# Redesigning a nanobody against dTMP kinase

Our target was dTMP kinase from Hexamita inflata: MPGQFIVVEGLDRCGKDTQINLLLQSMPDAIKFNFPNEQLESGRKCRQYLLQQIQLTDFEINELYALNRRETMPEIVKLLNENKTVICSRYAFSGVAYTSAKGNMTLEEALQADKGILIPNITLFIYSEPKDIQQRFNGNDRYENVEFQEKVLNQFRQIKNHRGVGQWKEILVNKGIEETFKEVKQAIQECTETGVKYGLFE

The starting nanobody, numbered sequentially along its chain, was: QVQLQESGGGLVQAGGSLRLSCAGSGRDIDDLEMAWFRQAPGKEREFVSSINSSGSDTVYRDSVKGRFTIARDNAANAVYLQMNSLKPEDTAVYYCAAVNLAEAATYWGQGTQVTVSS

This is the structural model for those sequences.
Amino acid sequence: MPGQFIVVEGLDRCGKDTQINLLLQSMPDAIKFNFPNEQLESGRKCRQYLLQQIQLTDFEINELYALNRRETMPEIVKLLNENKTVICSRYAFSGVAYTSAKGNMTLEEALQADKGILIPNITLFIYSEPKDIQQRFNGNDRYENVEFQEKVLNQFRQIKNHRGVGQWKEILVNKGIEETFKEVKQAIQECTETGVKYGLFE
Amino acid sequence: QVQLQESGGGLVQAGGSLRLSCAGSGRDIDDLEMAWFRQAPGKEREFVSSINSSGSDTVYRDSVKGRFTIARDNAANAVYLQMNSLKPEDTAVYYCAAVNLAEAATYWGQGTQVTVSS
Repeated sequence: MPGQFIVVEGLDRCGKDTQINLLLQSMPDAIKFNFPNEQLESGRKCRQYLLQQIQLTDFEINELYALNRRETMPEIVKLLNENKTVICSRYAFSGVAYTSAKGNMTLEEALQADKGILIPNITLFIYSEPKDIQQRFNGNDRYENVEFQEKVLNQFRQIKNHRGVGQWKEILVNKGIEETFKEVKQAIQECTETGVKYGLFE
Repeated sequence: QVQLQESGGGLVQAGGSLRLSCAGSGRDIDDLEMAWFRQAPGKEREFVSSINSSGSDTVYRDSVKGRFTIARDNAANAVYLQMNSLKPEDTAVYYCAAVNLAEAATYWGQGTQVTVSS
């Protein structure tokens, strides 16, 4: 059986990384990917942009992140064809959601550059309501980006319903780490999709 | 989003030292690359130094290498810039920045003034 391409998405500070670490422990042959992929020049340029070492418009940085993902596809395809599971911490969905939430590009404009790359066999979206995240900070600090995180959540929900995104499973974090991981494992076990499938957003 | 607050700036004689601090609030910074920038009057903001999330990799602007040291304390949710052998050309507002590479976002502090007198 070809390997599975599993994407893990989530809002900021919702336990996404904890769940990825648990998955990697339970699947010792799985390979983790992070974007941007800094083994490539395009990924290193994304960092240069964020450190103001180069100047790019919002459109140009969106294109650069998408180029980095597209350039990474052959490596992922090779691993899937070698029957390796790939666990990707954030993907094009993060790129599109955060870009469109900033308000300078529409969701449809932001997703164009990623059209045609791999469709994940499953995407796990791990989230808490932004207001609930704010409550966890002590009352002396306000989590001032609740409005922005609500915009991001709304963009992810629009992406979930877009054509060409593959299987999508929302997992609300409200029961602790172990119960959340049981839901994560069950979603993957119920996914029958495997192997290489192109056509993201098409 | 993270809020960043710089402190430790002030007036110092050439050859002196200052230590800048940057405190994060609103979220932990332990997964973010942290950086210091500076801006002198009438000039563009320029990169000074950066440190990756684990603290194992640091980068310095050539003109400060050997004089400035960036460090982080993730338990205190803070980043520091030790500035030694200060020169008048180091006079600037110093900004702390947090870089979230996955979100393609940089978060900025409000800055702290450093003035180096001859």

Every structure and effect here was computed from a prediction of the interface, and none was measured.

## G26F/A102G

Following G26F/A102G, the predicted complex was far less stable. The nanobody's Gly26, in CDR1, had only grazed the target's Phe137 and Tyr143, while Ala102, in CDR3, lay lightly against the target's Phe35, Pro36, Tyr65 and Arg90. The variant could not be placed reliably, so we cannot tell whether the added bulk or a looser CDR3 was responsible.

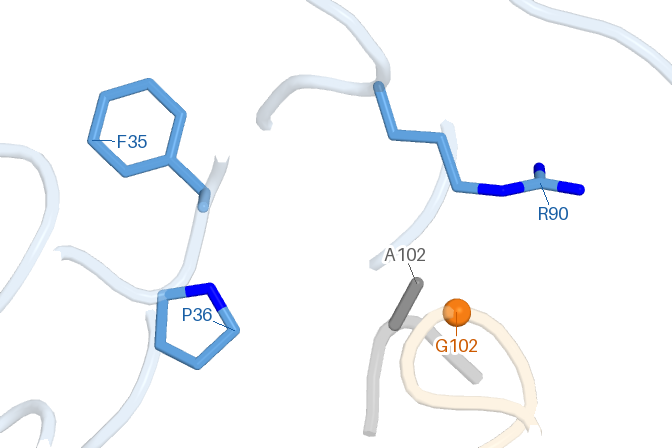
A102G beside target Phe35, Pro36 and Arg90, with the old side chain gray, the new one orange and the target's residues blue. In every panel, a dashed line is a polar contact in that particular model; the description keeps to bonds found in a majority of the models.

## N100F/L101F

The predicted effect of N100F/L101F on affinity was strongly detrimental. In CDR3, Asn100 had scarcely met the target, but Leu101 had nestled against the target's Pro36, Arg47 and Leu50, with a backbone hydrogen bond to Tyr65. Two aromatic rings may have crowded this spot, though no dependable pose emerged to show it.

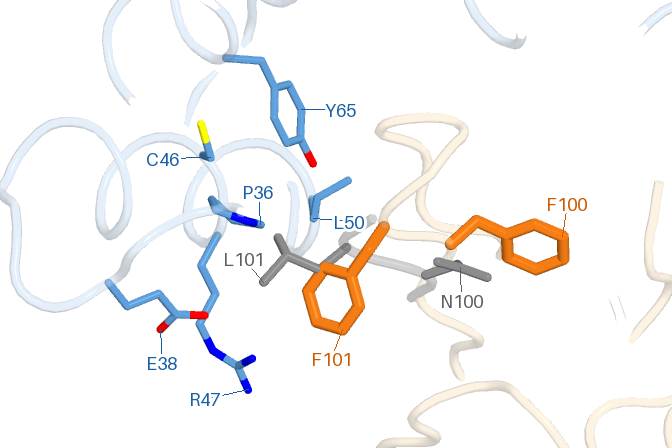
N100F/L101F with target Pro36, Glu38, Cys46, Arg47, Leu50 and Tyr65.

## E103L/A104M

One would expect the E103L/A104M variant to bind more tightly than the running best, still the starting design. Glu103 of CDR3 had rested on the target's Tyr98, with its negative charge close to the target's Asp12. Leucine removed that pairing and lay against Asp12, Arg90 and Tyr98. Met104 kept alanine's contact with target Tyr65 and backbone hydrogen bond to Lys102, and also reached Ile61.

Less repulsion and fuller packing could both have helped, and we cannot divide the credit. Both substitutions were carried forward.

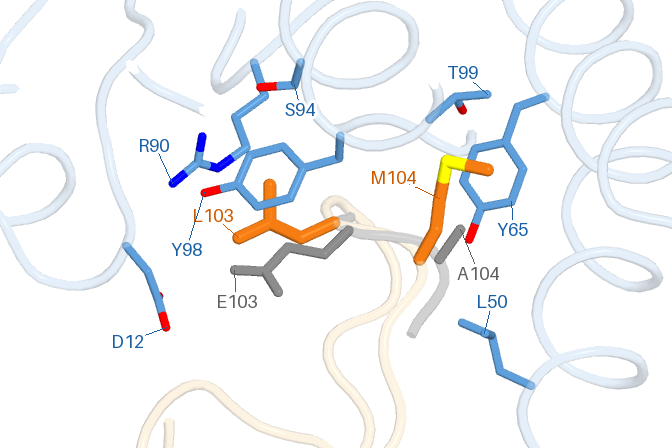
E103L/A104M with target Asp12, Leu50, Tyr65, Arg90, Ser94, Tyr98 and Thr99.

## E33L

Let's talk about E33L. It was predicted to help binding. Glu33, in CDR1, had formed a salt bridge with the target's Arg47. Leucine gave that up, but still leaned on Arg47 and added the target's Leu51. Arginine has a long hydrocarbon stem, so this helical patch plausibly offered more to a hydrophobic side chain than to a charge. Although Met104 lost touch with target Ile61, this design became the running best.

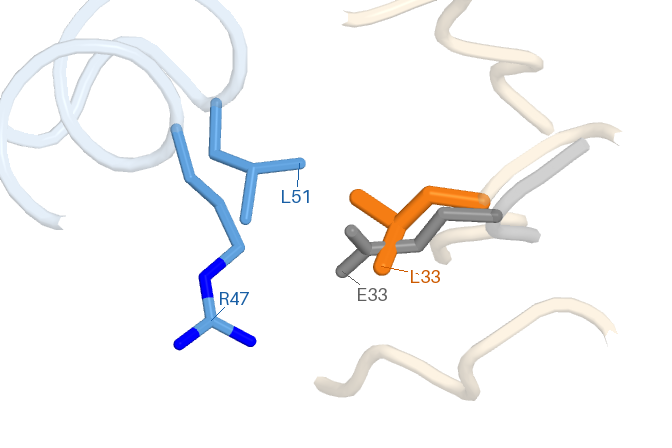
E33L beside target Arg47 and Leu51.

## G26D/R27T

Following G26D/R27T, the modelled complex was about equally stable. In CDR1, Asp26 merely skimmed the target's Arg136 and Asn138. Arg27 had formed a salt bridge with target Asp12 while sitting near the like-charged Arg13, and threonine kept only the contact with Arg13. Perhaps losing an attraction and a repulsion together evened out. We stayed with the running best.

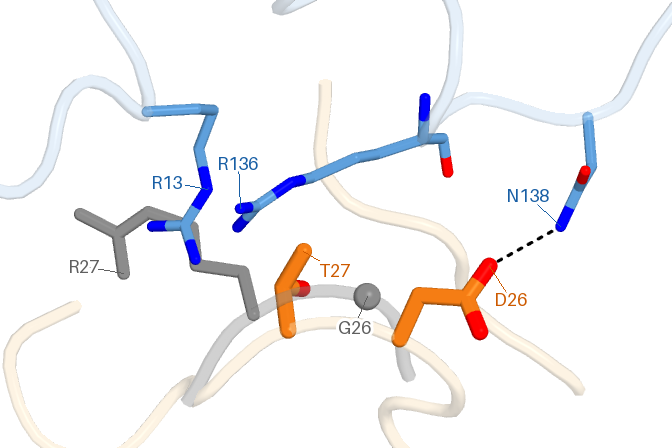
G26D/R27T with target Arg13, Arg136 and Asn138, the old binder laid onto the new pose.

## A102P

From A102P, essentially no effect on affinity was expected. Like alanine, proline made only glancing contact with the target's Phe35, Pro36, Tyr65 and Arg90. CDR3 apparently accommodated the rigid ring without gaining from it, and the substitution was set aside.

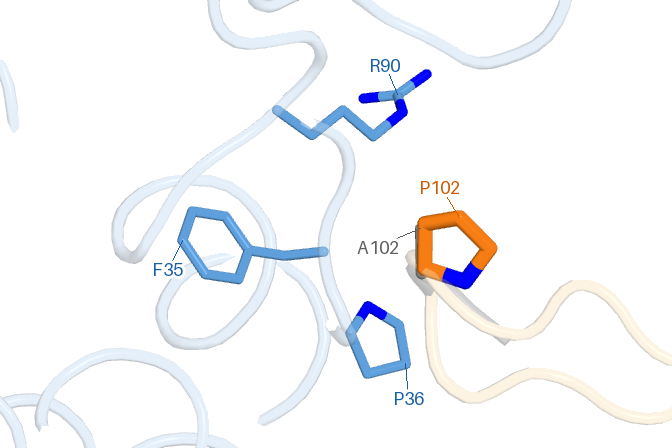
A102P beside target Phe35, Pro36 and Arg90.

## N100D/M104P

One would expect N100D/M104P to bind far more weakly than the running best. Met104 had lain against the target's Tyr65 and Gly95, with its backbone bonded to Lys102. Proline touched Leu50 and Tyr65 instead, the hydrogen bond disappeared, and neighbouring Leu103 lost target Asp12. The new Asp100 hardly engaged the target. A distorted CDR3 seemed plausible, though either substitution could have contributed.

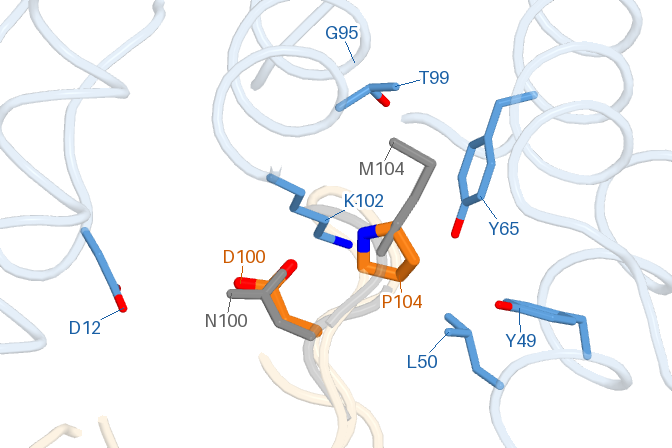
N100D/M104P with target Asp12, Tyr49, Leu50, Tyr65, Gly95, Thr99 and Lys102.

## D28T

Now consider D28T. It left predicted binding about the same. In the running best, Asp28 of CDR1 only brushed the target's Arg13, and threonine made no lasting contact. There was probably little to lose, and Asp28 stayed.

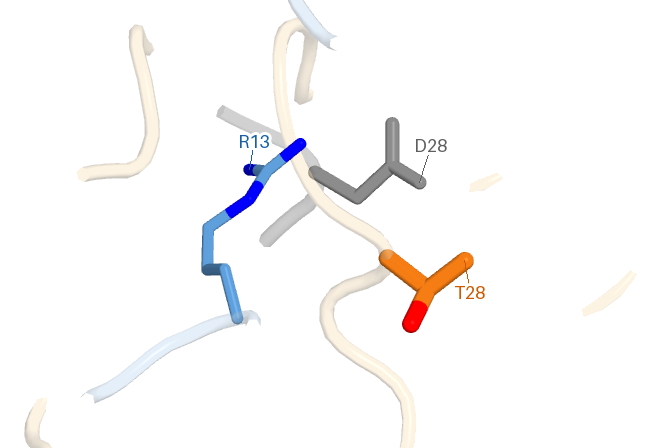
D28T near target Arg13.

## R27M

Following R27M, the complex was predicted to be about as stable as before. Methionine gave up Arg27's salt bridge to target Asp12, escaped the like charge of Arg13, and found no consistent partner. This again suggested that Arg27 contributed little overall, though it remained in the running best.

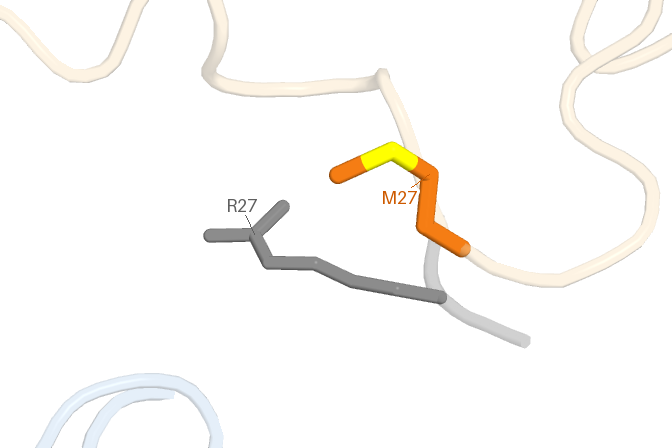
R27M, with the old binder laid onto the new pose and no target residue close enough to draw.

## L103R/M104P

The computed effect of L103R/M104P on affinity was severely detrimental. Arg103 gained a salt bridge with target Asp12 and kept Tyr98, but lost leucine's contact with Arg90. Pro104 again lacked the hydrogen bond to target Lys102. The new salt bridge did not rescue the pair, perhaps because it also brought a positive charge near Arg90.

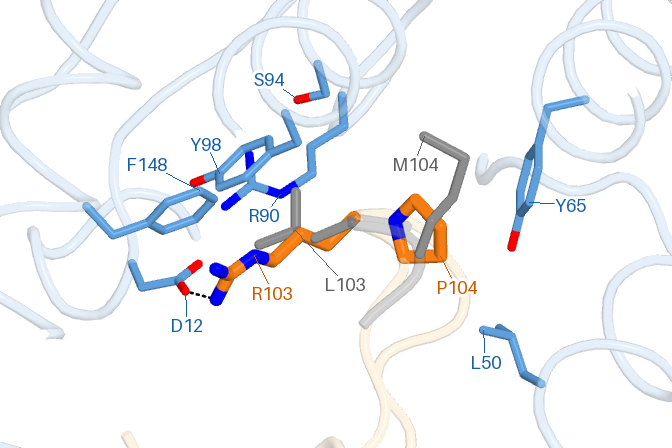
L103R/M104P with target Asp12, Leu50, Tyr65, Arg90, Ser94, Tyr98 and Phe148.

## S50R

One would expect the S50R variant to bind much more weakly than the running best. Ser50, in CDR2, had only just reached the target's Leu51. A long, positive side chain might fit poorly by that leucine and the target's Arg47, but the variant's pose was too uncertain to confirm this.

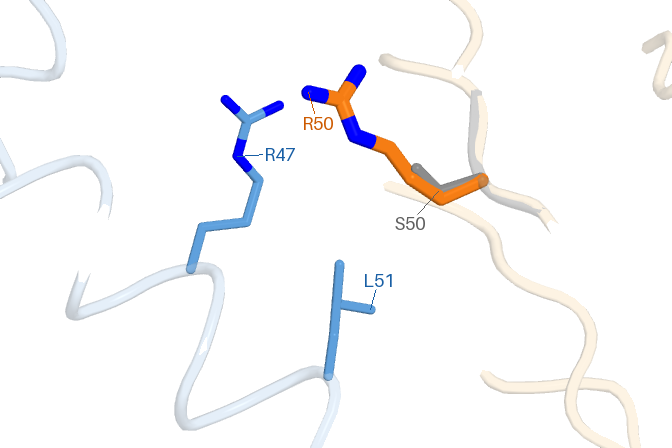
S50R with target Arg47 and Leu51, the variant laid onto the earlier design's pose.

## M104P

Let's take M104P on its own. It hurt predicted binding. Proline again traded target Gly95 and the Lys102 hydrogen bond for contact with Leu50. Farther away, the nanobody's Leu33 lost target Arg47, and its framework Phe47 lost Leu51 and Gln53, suggesting that the disturbance spread beyond CDR3.

The setback was smaller than in either pairing, so N100D and L103R probably each added a cost, at least alongside this proline.

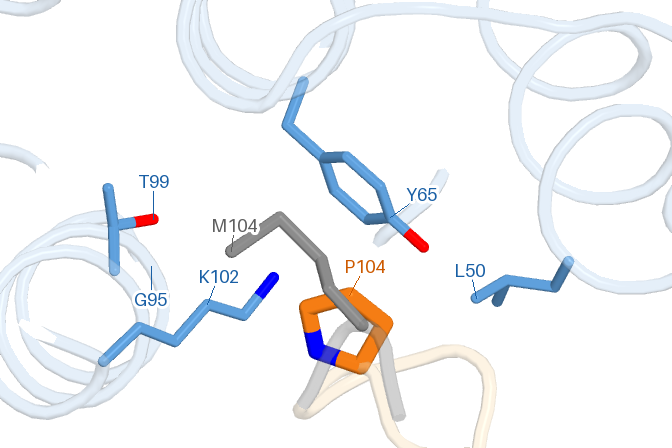
M104P with target Leu50, Tyr65, Gly95, Thr99 and Lys102.

## R27K/D30F

Following R27K/D30F, the modelled complex was roughly as stable as the running best. Lys27 kept the positive charge but made only faint contact with target Asp12 and Arg13. At position 30, neither aspartate nor phenylalanine held a steady contact. This stretch of CDR1 again looked tolerant, and neither substitution was kept.

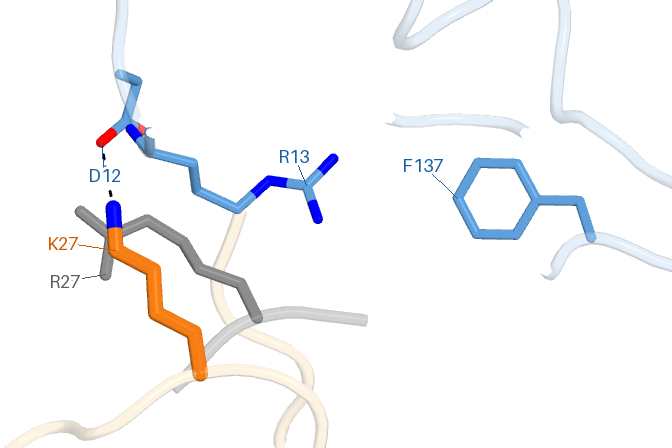
R27K near target Asp12, Arg13 and Phe137.

## L103F

For L103F, the expected effect on affinity was detrimental. Phenylalanine kept leucine's contacts with target Asp12, Arg90 and Tyr98 and even added Ser94, so the contacts alone did not explain the loss. The broad, rigid ring may simply have suited the space less well.

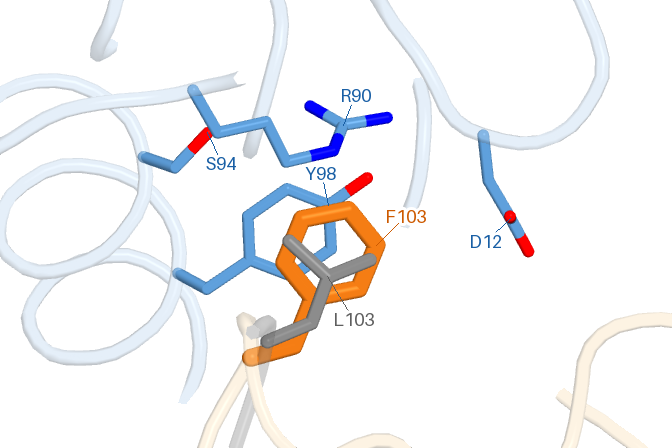
L103F with target Asp12, Arg90, Ser94 and Tyr98.

## L101T

One would expect L101T to bind more weakly than the running best. Threonine preserved the contact with target Pro36 and the backbone hydrogen bond to Tyr65, but touched Leu50 in place of Arg47. Being shorter and more polar, it probably filled this site less well than leucine.

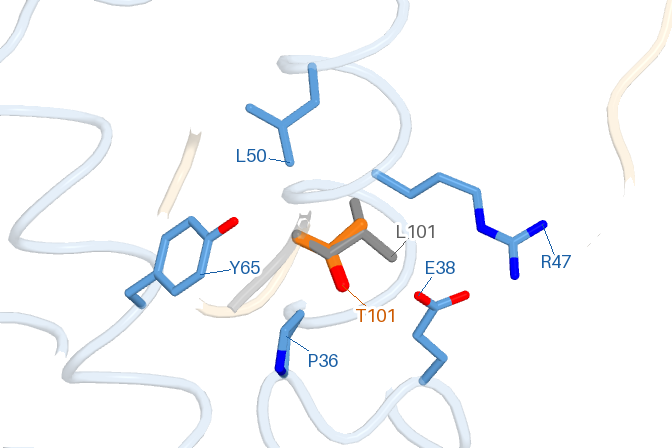
L101T with target Pro36, Glu38, Arg47, Leu50 and Tyr65.

## A102P/T106V

Let's turn to A102P/T106V. It was predicted to strengthen binding. Pro102 kept the same light contacts as alanine. Thr106, in CDR3, had only grazed the target's Leu50, whereas valine settled against it, and the nanobody's Leu101 also gained target Glu38.

Valine replaces threonine's hydroxyl with a methyl, a natural match for leucine. Since A102P alone had been neutral, valine was the likelier source of the gain, although the two may have cooperated. Both were carried forward.

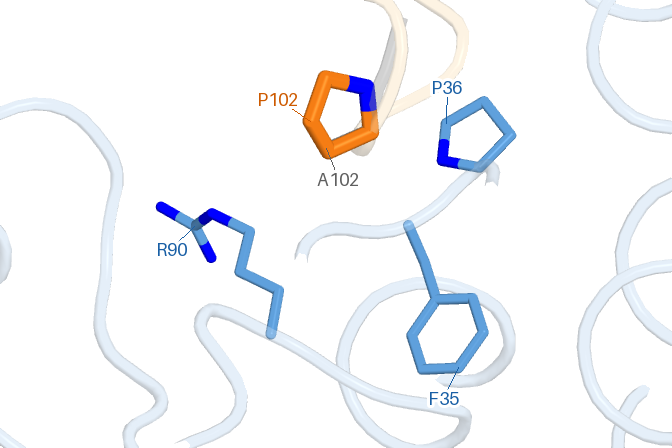
A102P beside target Phe35, Pro36 and Arg90.

## L103I

Following L103I, the predicted complex was about equally stable. Isoleucine kept target Arg90 and Tyr98 but lost Asp12. Elsewhere, the nanobody's Pro102 drew closer to target Phe35 and Arg90, and Gln1 gained a hydrogen bond to target Asn145, while Asp30 and Asp31 lost salt bridges to target Arg13. These shifts may have balanced out, and Leu103 stayed.

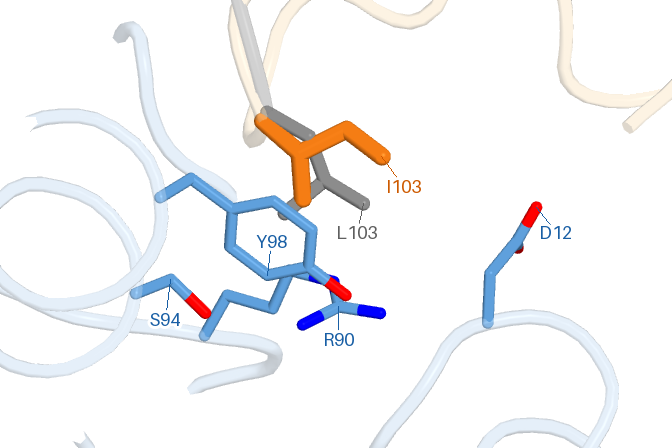
L103I with target Asp12, Arg90, Ser94 and Tyr98.

## The resulting design

The best design overall carried E33L/A102P/E103L/A104M/T106V. It had a confidently modelled interface and was predicted to bind far better than the starting nanobody.

Its sequence was: QVQLQESGGGLVQAGGSLRLSCAGSGRDIDDLLMAWFRQAPGKEREFVSSINSSGSDTVYRDSVKGRFTIARDNAANAVYLQMNSLKPEDTAVYYCAAVNLPLMAVYWGQGTQVTVSS

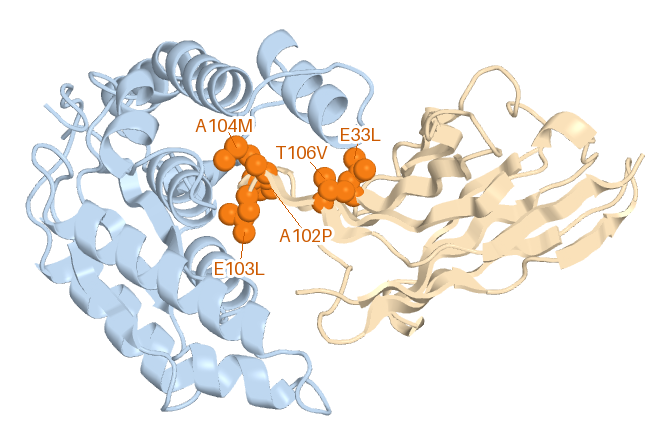
The whole final complex, with the target pale blue, the binder pale orange and the side chains that differ from the start as orange spheres.

## What this target wants from a binder

The predictions favored hydrophobic side chains against the target's helical patch of Arg47, Leu50 and Leu51. The nanobody covered it with Leu33, Val99, Leu101 and Val106, supported by framework Phe37 and Phe47, with Trp108 against neighbouring target Gln52. Leu101 also reached target Pro36 and bonded through its backbone to Tyr65.

Deeper into CDR3's footprint, they favored leucine or isoleucine at 103, against target Arg90 and Tyr98. At 104 they favored keeping methionine against target Tyr65 and Gly95, with its backbone hydrogen bond to Lys102. Position 102 accepted alanine or proline. CDR1's charged residues at 27, 28 and 30 formed salt bridges with target Asp12 or Arg13 in the final model, yet had been replaced earlier with little predicted effect.

The predictions argued against proline at 104, phenylalanine at 103, threonine at 101, arginine at 50 and glutamate at 33. G26F/A102G and N100F/L101F were disfavored as pairs. Overall, this target appeared to reward well-fitted aliphatic side chains more than extra bulk or salt bridges.